# Reshaping a minibinder for a Colwellia outer membrane beta-barrel protein

Let's begin on the surface the binder covered: a stretch of strands and connecting loops on an outer membrane beta-barrel protein from Colwellia, where valines and aromatic rings lay among polar and charged side chains.

Here is the target, possibly one domain of the full protein: MTVCVLTSTATFATQSPNWSYAEIGYIKGSVSSLEQADFTGIHLEGSVSFHENFFAFGRYRDISDSFNRVDVEANLLNLGLGYRHGINDKTDFFTTASFASISTKVSYLSEHESNDNNGYELSLGVRSMLTDSFEFMTAISYEKIEGNDTSFKFAGFYHFTENISAGVNFQLSTDVQYLTFSARYSF

And here is the starting binder, a helical design of 66 residues: MSEEERKRIEYLRVIKTGIEVLRNSDDLDEIRRAYDEAVEFARKYGVDPTLIRIVLNGLGLILRNN

Predicted starting complex, target first:
Amino acid sequence: MTVCVLTSTATFATQSPNWSYAEIGYIKGSVSSLEQADFTGIHLEGSVSFHENFFAFGRYRDISDSFNRVDVEANLLNLGLGYRHGINDKTDFFTTASFASISTKVSYLSEHESNDNNGYELSLGVRSMLTDSFEFMTAISYEKIEGNDTSFKFAGFYHFTENISAGVNFQLSTDVQYLTFSARYSF
Amino acid sequence: MSEEERKRIEYLRVIKTGIEVLRNSDDLDEIRRAYDEAVEFARKYGVDPTLIRIVLNGLGLILRNN
């Protein structure tokens, strides 16, 4: 008895997540215990695969909020490297390590106070093409800048083409939640 | 109650008070009280949380200019 099984070679040729991309998004941060503090701004991210299992990445966020009397701005920068390993033909396990920097500026009238602090971020997670068009990511990250913080990340991206996708990233930390709406160019 | 749980409760109270005062208050006595609470938290636990630094800087700027 001969069983003819047709497998789509396009599925195997296109399932692995692409670690070379540039991304821009709108980010909104909320303080978990407060009703009146919403920070908004921009999110920029880029990644370049330079080896079968390694990539370099950068992430930049500029977020702000205006209180009644003061303006608050924060700039967050990560520059780092990652390791990926294909769990199967659709799913990568990944881990990253990055330099992390946060700069804050608080302004009142014509005066300001600024703080710059540096540290690192470590993360691990999975990134998967759940279908030919839909990507899902989940990760846990640990950041150490003076203090420490653990966060959970979840993202979903829809791929309109092999190069163009859009999605949502949700990040939960101890006291802040972030929601990012992004457009991504993969190359 | 563990020390970590006590720190977290105190942290959330201090940032809630400080940010509410930053957003809504014109009463310098209220601002000074919120500032003093944030200073006490920072003396006890450090200025590790970014929100604590923001509260200290914002309330401090108001107090120095009034």
């Amino acid at each position: 008895m001969t069983v003819c099984v047709l497998t789509s070679t396009a599925t195997f040729a296109t399932q692995s997540p692409n670690w070379s991309y540039a991304e821009i998004g709108y980010i909104k941060g909320s303080v978990s215990s407060l009703e009146q503090a919403d920070f908004t701004g921009i999110h920029l991210e880029g990644s370049v695969s330079f080896h079968e299992n390694f990539f370099a990445f950068g992430r930049y966020r500029d977020i702000s909020d205006s209180f009644n009397r003061v303006d608050v701005e924060a700039n967050l920068l990560n520059l780092g490297l990652g390791y990926r390993h294909g769990i199967n033909d659709k799913t990568d396990f990944f881990t990253t390590a990055s330099f992390a920097s946060i700069s804050t500026k608080v302004s009142y009238l014509s005066e300001h106070e600024s703080n710059d602090n540096n540290g690192y971020e470590l993360s691990l997670g999975v990134r998967s093409m759940l279908t030919d068009s839909f990507e899902f990511m989940t990760a846990i990250s640990y950041e150490k800048i003076e203090g420490n913080d653990t966060s959970f990340k979840f993202a979903g991206f829809y791929h309109f083409t092999e190069n163009i996708s859009a999605g949502v990233n949700f990040q939960l930390s101890t006291d802040v939640q972030y929601l990012t709406f992004s457009a991504r160019y993969s190359f | 109650m563990s020390e970590e749980e006590r720190k977290r409760i105190e942290y959330l109270r201090v940032i809630k008070t400080g940010i509410e005062v930053l957003r809504n208050s014109d009463d310098l006595d209220e601002i000074r009280r919120a500032y003093d609470e944030a200073v006490e938290f920072a003396r006890k636990y450090g200025v590790d949380p970014t929100l604590i630094r923001i509260v200290l800087n914002g309330l401090g700027l108001i107090l120095r200019n009034n």

All structures and changes in binding were predicted by computation, and none was checked by measurement. Each mutant was made from the best design so far, which I'll call the baseline, and compared with it.

## R8S + N57Q

In the binder's first helix, Arg8 rested against target Thr174. In its third, Asn57 lay on target Val106 and Glu113 and hydrogen-bonded to Asn115. With serine and glutamine in their places, predicted binding rose, and this mutant became the baseline.

Ser8 made no lasting contact, while Gln57 kept the same partners. Perhaps the longer amide reached them more comfortably, but either swap could have been responsible.

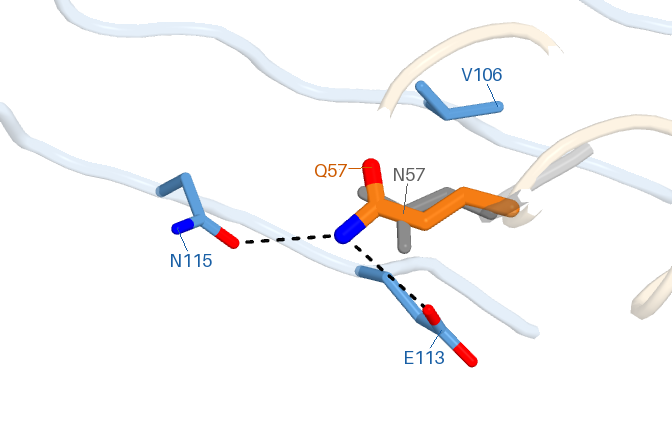
N57Q, with the old side chain gray, the new one orange, and target Val106, Glu113 and Asn115 blue. Dashes in these pictures mark polar contacts in a single prediction; only those that persist from model to model count as bonds in the text.

## L12F + R23K

Binder Leu12, in helix 1, touched target Thr174 and Asp175. Further along, binder Arg23 met target Ala37 and Phe67, hydrogen-bonded to the Gln36 backbone and formed a salt bridge with Asp65. As a result of these swaps, a great deal of predicted affinity was lost.

The binder shifted, Phe12 kept only target Asp175, and Lys23 lost the salt bridge. Helix 3 also shed contacts, suggesting that the disturbance spread.

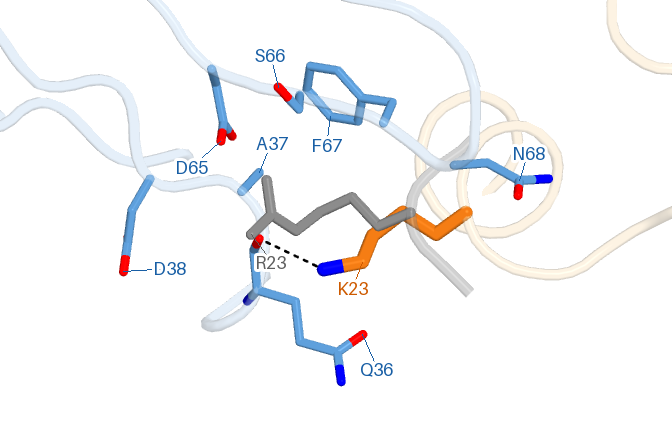
R23K beside target Gln36, Ala37, Asp65 and Phe67.

## E20D + S25T

Binder Glu20 leaned from helix 1 onto target Leu34, and the binder's loop residue Ser25 made a backbone hydrogen bond to target Arg69. This mutant looked like a worse binder than the baseline in the model.

Asp20 bonded to target Gln36 instead, and the Thr25 backbone switched to target Asn68. The new bonds apparently did not repay what was given up.

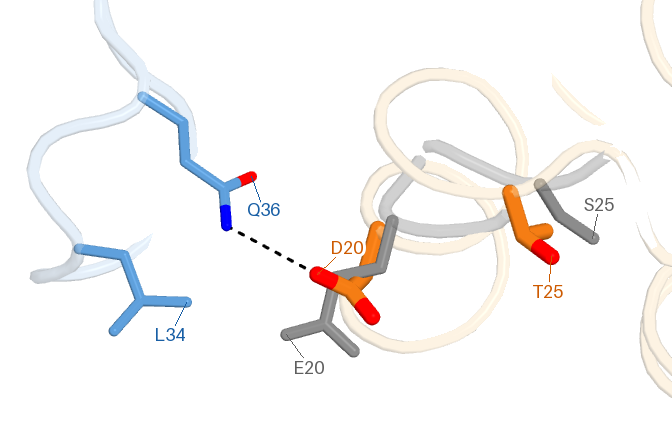
S25T and E20D, with target Leu34 and Gln36.

## E20Q + Q57Y

Binder Glu20 touched target Leu34, while binder Gln57 lay on target Val106 and Glu113 and bonded to Asn115. Once glutamine and tyrosine were introduced, the modelled interaction weakened.

Gln20 had no steady partner. Tyr57 spread onto target Ser114 but lost the hydrogen bond, and binder Ile54 left target Val106. Broader coverage may have been a poor trade for a well-placed amide.

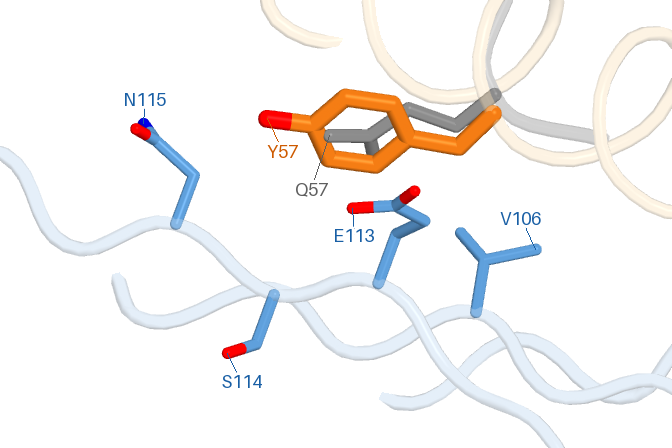
Q57Y against target Val106, Glu113, Ser114 and Asn115.

## D48L + G58V

The binder's loop residue Asp48 sat against target Glu146, acid beside acid, and its Gly58, in helix 3, only grazed target Val70 and Val106. For this mutant, computed affinity was far below the baseline's.

Leu48 hardly reached the glutamate. Val58 pressed on both valines, but binder Ile19, Leu22 and Ile54 lost target Phe67, Val70 and Val72, respectively. The branched side chain may have propped the surfaces apart.

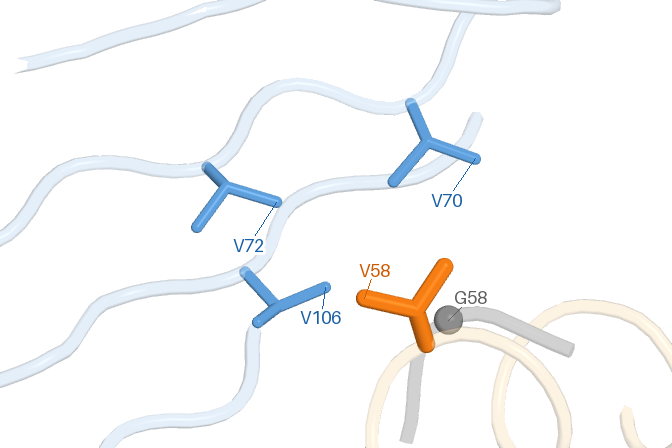
G58V among target Val70, Val72 and Val106.

## Q57H + G58Q

Binder Gln57 hydrogen-bonded to target Asn115, and its neighbour Gly58 skimmed target Val70 and Val106. Swapping in histidine and glutamine was predicted to destabilize the complex severely.

No reliable binding arrangement emerged, so there were no new contacts to read. Plausibly, glutamine needed more room than the glycine site offered.

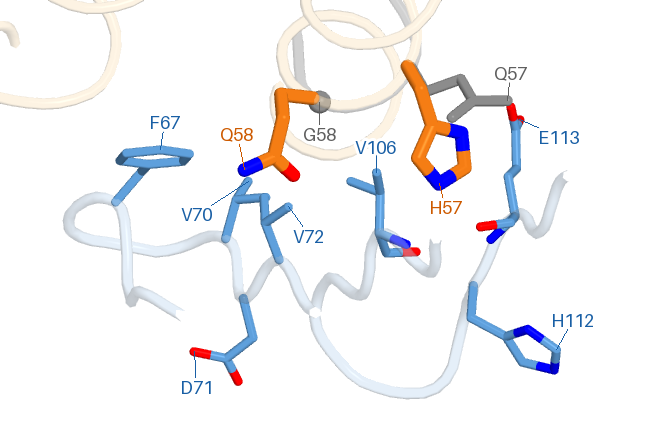
Q57H and G58Q laid onto the baseline pose, near target Val70, Val72, Val106 and Glu113.

## I19A + L22F

In helix 1, binder Ile19 touched target Leu34 and Phe67, and binder Leu22 touched target Phe67 and Val70. With one shrunk and the other enlarged, predicted binding dropped sharply.

The binder could not be placed with confidence. A cavity beside a bulkier ring may have spoiled the fit around the target's phenylalanine.

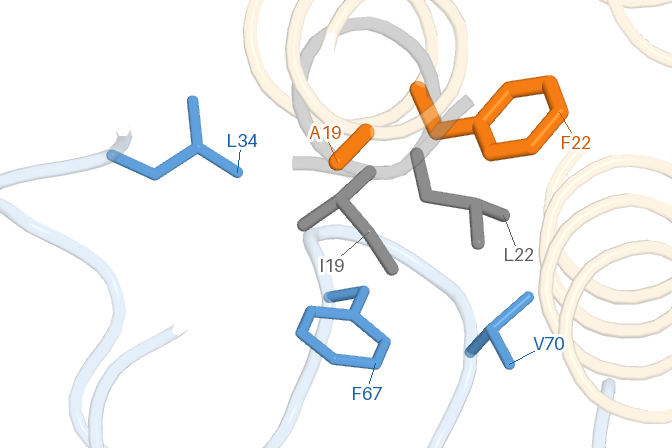
L22F and I19A laid onto the baseline pose, with target Leu34, Phe67 and Val70.

## L51R + I62L

Near opposite ends of helix 3, binder Leu51 met target Asp175, and binder Ile62 met target Val70 and Tyr108. These swaps cost much of the expected affinity.

The bound geometry was uncertain. Arginine might seem a natural partner for the aspartate, but it would also have brought charge near target Val31 and Phe67. The reshaped side chain at binder position 62 could have mattered too.

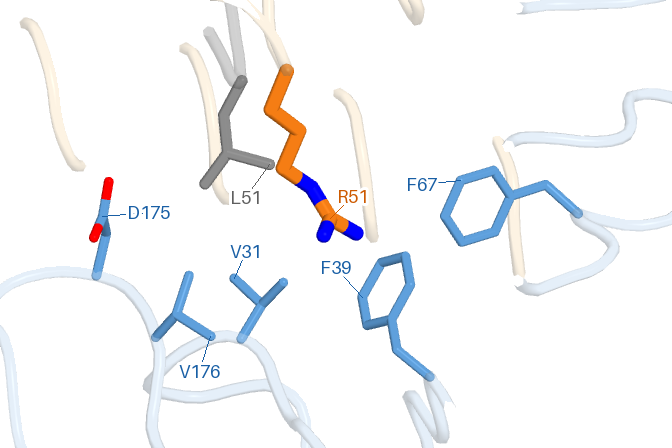
L51R laid onto the baseline pose, near target Val31, Phe39, Phe67, Asp175 and Val176.

## E20Q + R53T

Binder Glu20 rested on target Leu34. From helix 3, binder Arg53 lay along target Asn115 and paired with Glu146. The mutant was predicted to be a poorer binder than the baseline.

Gln20 merely brushed target Gln36, and Thr53 kept the asparagine contact without the salt bridge. Losing that charge pair probably hurt, although every mutant that replaced binder Glu20 also fared worse.

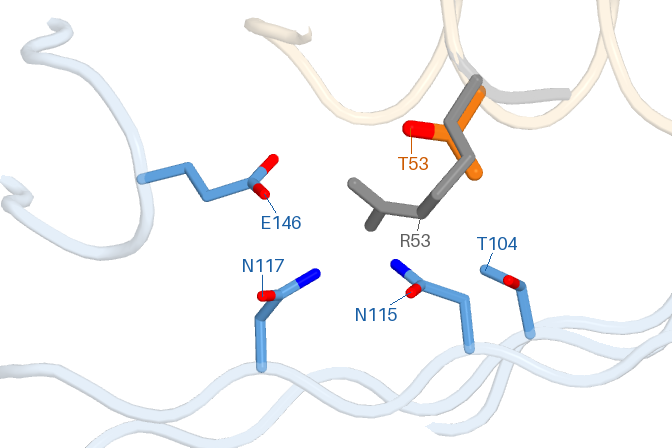
R53T with target Thr104, Asn115, Asn117 and Glu146.

## L22S + Q57K

Binder Leu22 nestled against target Phe67 and Val70, while binder Gln57 engaged target Val106, Glu113 and Asn115. Once serine and lysine went in, the computed interaction weakened greatly.

There was no trustworthy pose to inspect. Serine presumably gave up hydrophobic packing that any attraction between lysine and the target's glutamate could not replace.

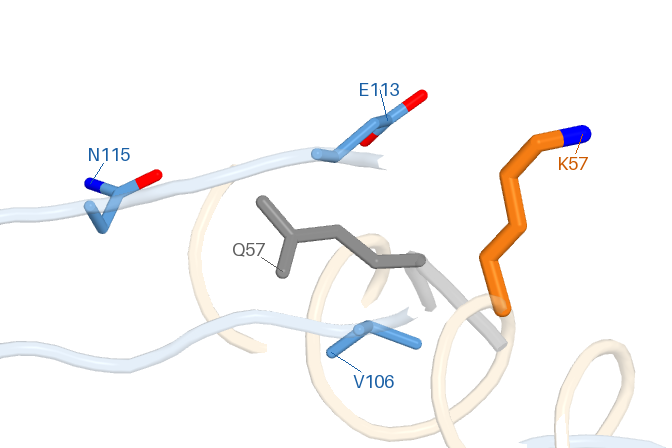
Q57K laid onto the baseline pose, beside target Val106, Glu113 and Asn115.

## S25I + V47A

Both swaps fell in binder loops, where Ser25 made a backbone bond to target Arg69, and Val47 scarcely reached target Glu146. Predicted affinity came out far lower than the baseline's.

The model settled on no convincing placement, so contacts could not explain this. The loops may have helped position the helices.

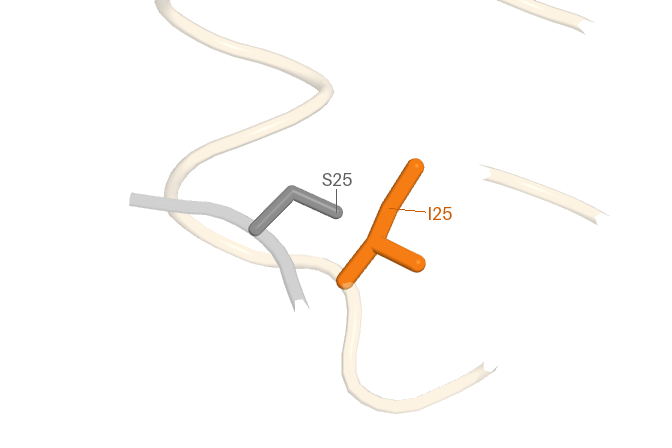
S25I laid onto the baseline pose, with no target residue close enough to draw.

## R23K + I54V

Binder Arg23 engaged target Gln36, Ala37, Asp65 and Phe67, and binder Ile54 sat on target Val72 and Val106. The predicted outcome was a much less stable complex.

Lys23 kept the salt bridge this time but again lost target Ala37, while Val54 traded target Val106 for Thr104. Both Lys23 mutants fared badly, hinting that arginine's shape mattered beyond its charge, though neither isolated that swap.

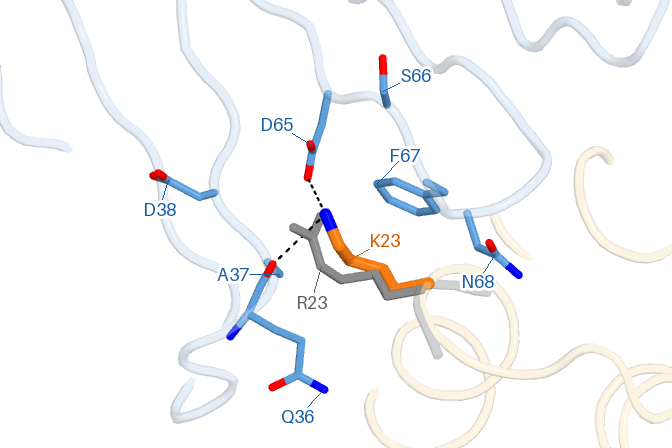
R23K near target Gln36, Ala37, Asp65 and Phe67.

## P49S

Binder Pro49, in the loop before helix 3, had no consistent contact with the target. When serine was tried there, modelled binding rose, and the swap joined the baseline.

Ser49 only grazed target Glu146, but binder Arg53 now packed against that glutamate. Releasing proline's backbone constraint may have let the helix settle better.

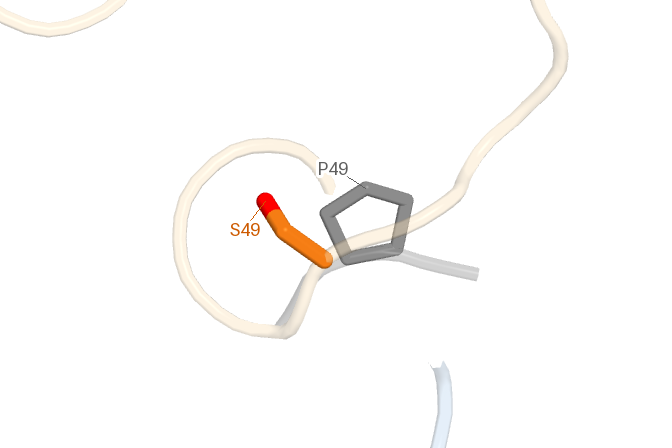
P49S, with no target residue within drawing distance.

## L61E

Binder Leu61, in helix 3, lay across target Val106, Ser107, Tyr108 and Glu113. As a result of the swap to glutamate, predicted affinity fell steeply.

Glu61 faced like charges on target Glu111 and Glu113, and binder Ile54, Gln57 and Arg64 all lost interactions. Repulsion and lost hydrophobic packing likely acted together.

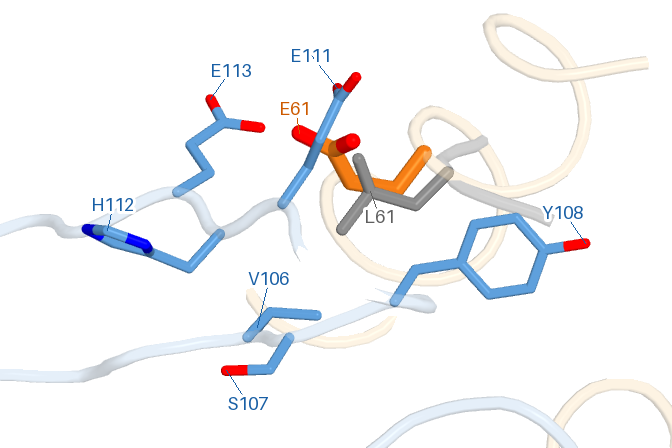
L61E among target Val106, Tyr108, Glu111 and Glu113.

## G58A + L59F

Binder Gly58 lightly touched target Val70 and Val106, and the adjacent binder Leu59 had no steady target partner. In the model, this mutant looked like a better binder, and both swaps were carried forward.

Ala58 rested on target Val70, while Phe59 still found no partner. Binder Arg53 gained hydrogen bonds to target Thr104 and Asn115, though binder Leu22 and Thr50 lost some packing. A methyl may have filled a small gap, but an indirect effect of Phe59 remained possible.

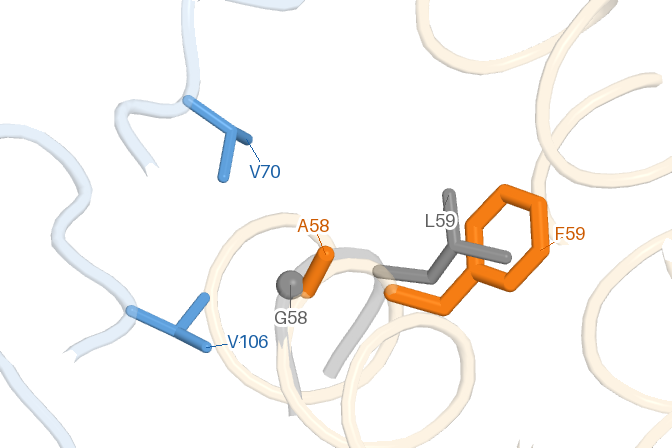
G58A and L59F, with target Val70 and Val106.

## S25D + A58V

Binder Ser25 still made its backbone bond to target Arg69, and binder Ala58 touched target Val70. Once aspartate and valine were introduced, the predicted interaction weakened drastically.

Asp25 barely reached the arginine despite their opposite charges. Val58 added target Val106, but binder Leu12, Arg23 and Thr50 lost contacts. As before, valine may have been too bulky, though again it did not come alone.

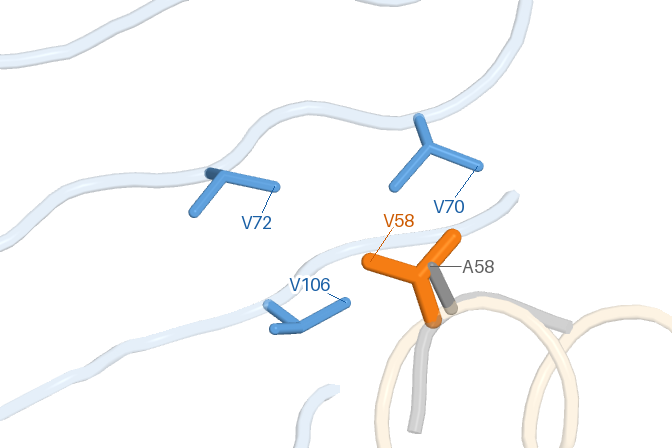
A58V among target Val70, Val72 and Val106.

## I62M + N65K

Binder Ile62 touched target Val70 and Tyr108. At the end of helix 3, binder Asn65 shared that tyrosine and hydrogen-bonded to target Glu111. This mutant's computed affinity was lower than the baseline's.

Met62 kept the same partners, and Lys65 gained target Leu109 and a salt bridge to Glu111. Yet binder Leu12, Arg23 and Leu51 lost contacts, so local gains may have come at the expense of the overall fit.

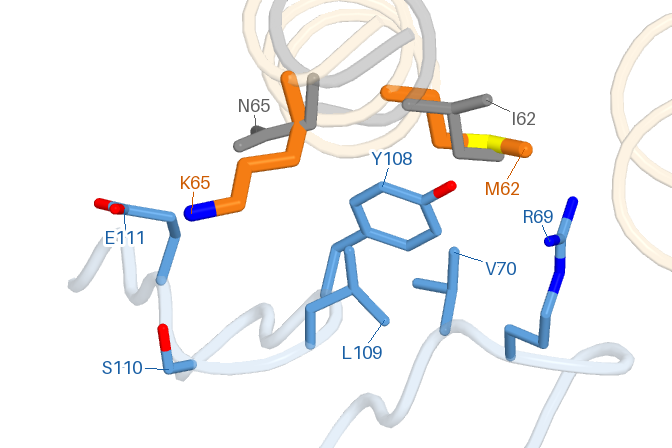
N65K and I62M near target Val70, Tyr108, Leu109 and Glu111.

## K16N + N24S

In helix 1, binder Lys16 by now held no steady contact, and binder Asn24 just brushed target Asn68. These swaps left the complex's predicted stability about unchanged, and the baseline stayed.

Asn16 bonded to target Ser33, Ser24 made no lasting contact, and binder Arg23 lost its backbone bond to target Asn68. Small gains and losses seemingly cancelled.

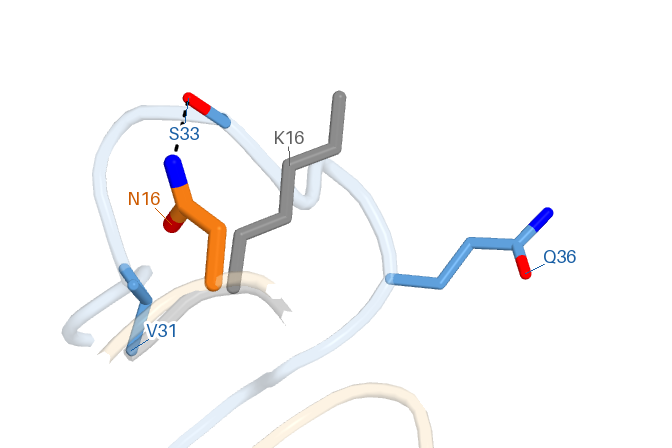
K16N with target Val31, Ser33 and Gln36.

## The swaps taken together

The best design carried R8S + P49S + N57Q + G58A + L59F. It was predicted to bind far better than the start, with a confidently modelled interface.

Here is its sequence: MSEEERKSIEYLRVIKTGIEVLRNSDDLDEIRRAYDEAVEFARKYGVDSTLIRIVLQAFGLILRNN

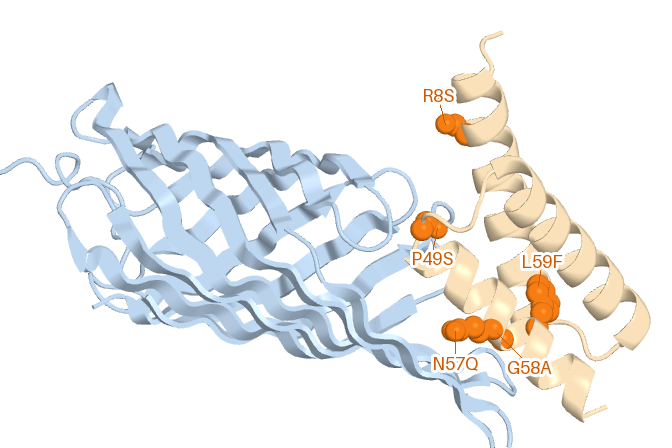
The whole final complex, with the target pale blue, the binder pale orange, and side chains that differ from the start as orange spheres.

So what did this target want? The predictions favored an aliphatic centre: binder Ile19 and Leu22 on target Phe67, binder Leu51 on target Val31, and binder Ile54, Leu61 and Ile62 across target Val70, Val72, Val106 and Tyr108. They also favored a small residue, such as alanine, at binder position 58, and serine over proline at 49.

Around that centre, they favored long polar side chains. Binder Arg23, Arg53 and Arg64 paired with target Asp65, Glu146 and the Glu111–Glu113 pair, respectively, while binder Gln57 bonded to target Asn115. The binder's Ser25 and Asp26 held target Arg69.

The clearest thing to avoid was an acid at binder position 61. Less certainly, because those swaps came in pairs, the predictions disfavored anything larger than alanine at 58, lysine at 23, replacing the binder's Glu20 or Ser25, and trimming its central hydrophobic side chains. Above all, they favored a good fit across both helices, since a new contact in one place often came with losses in another.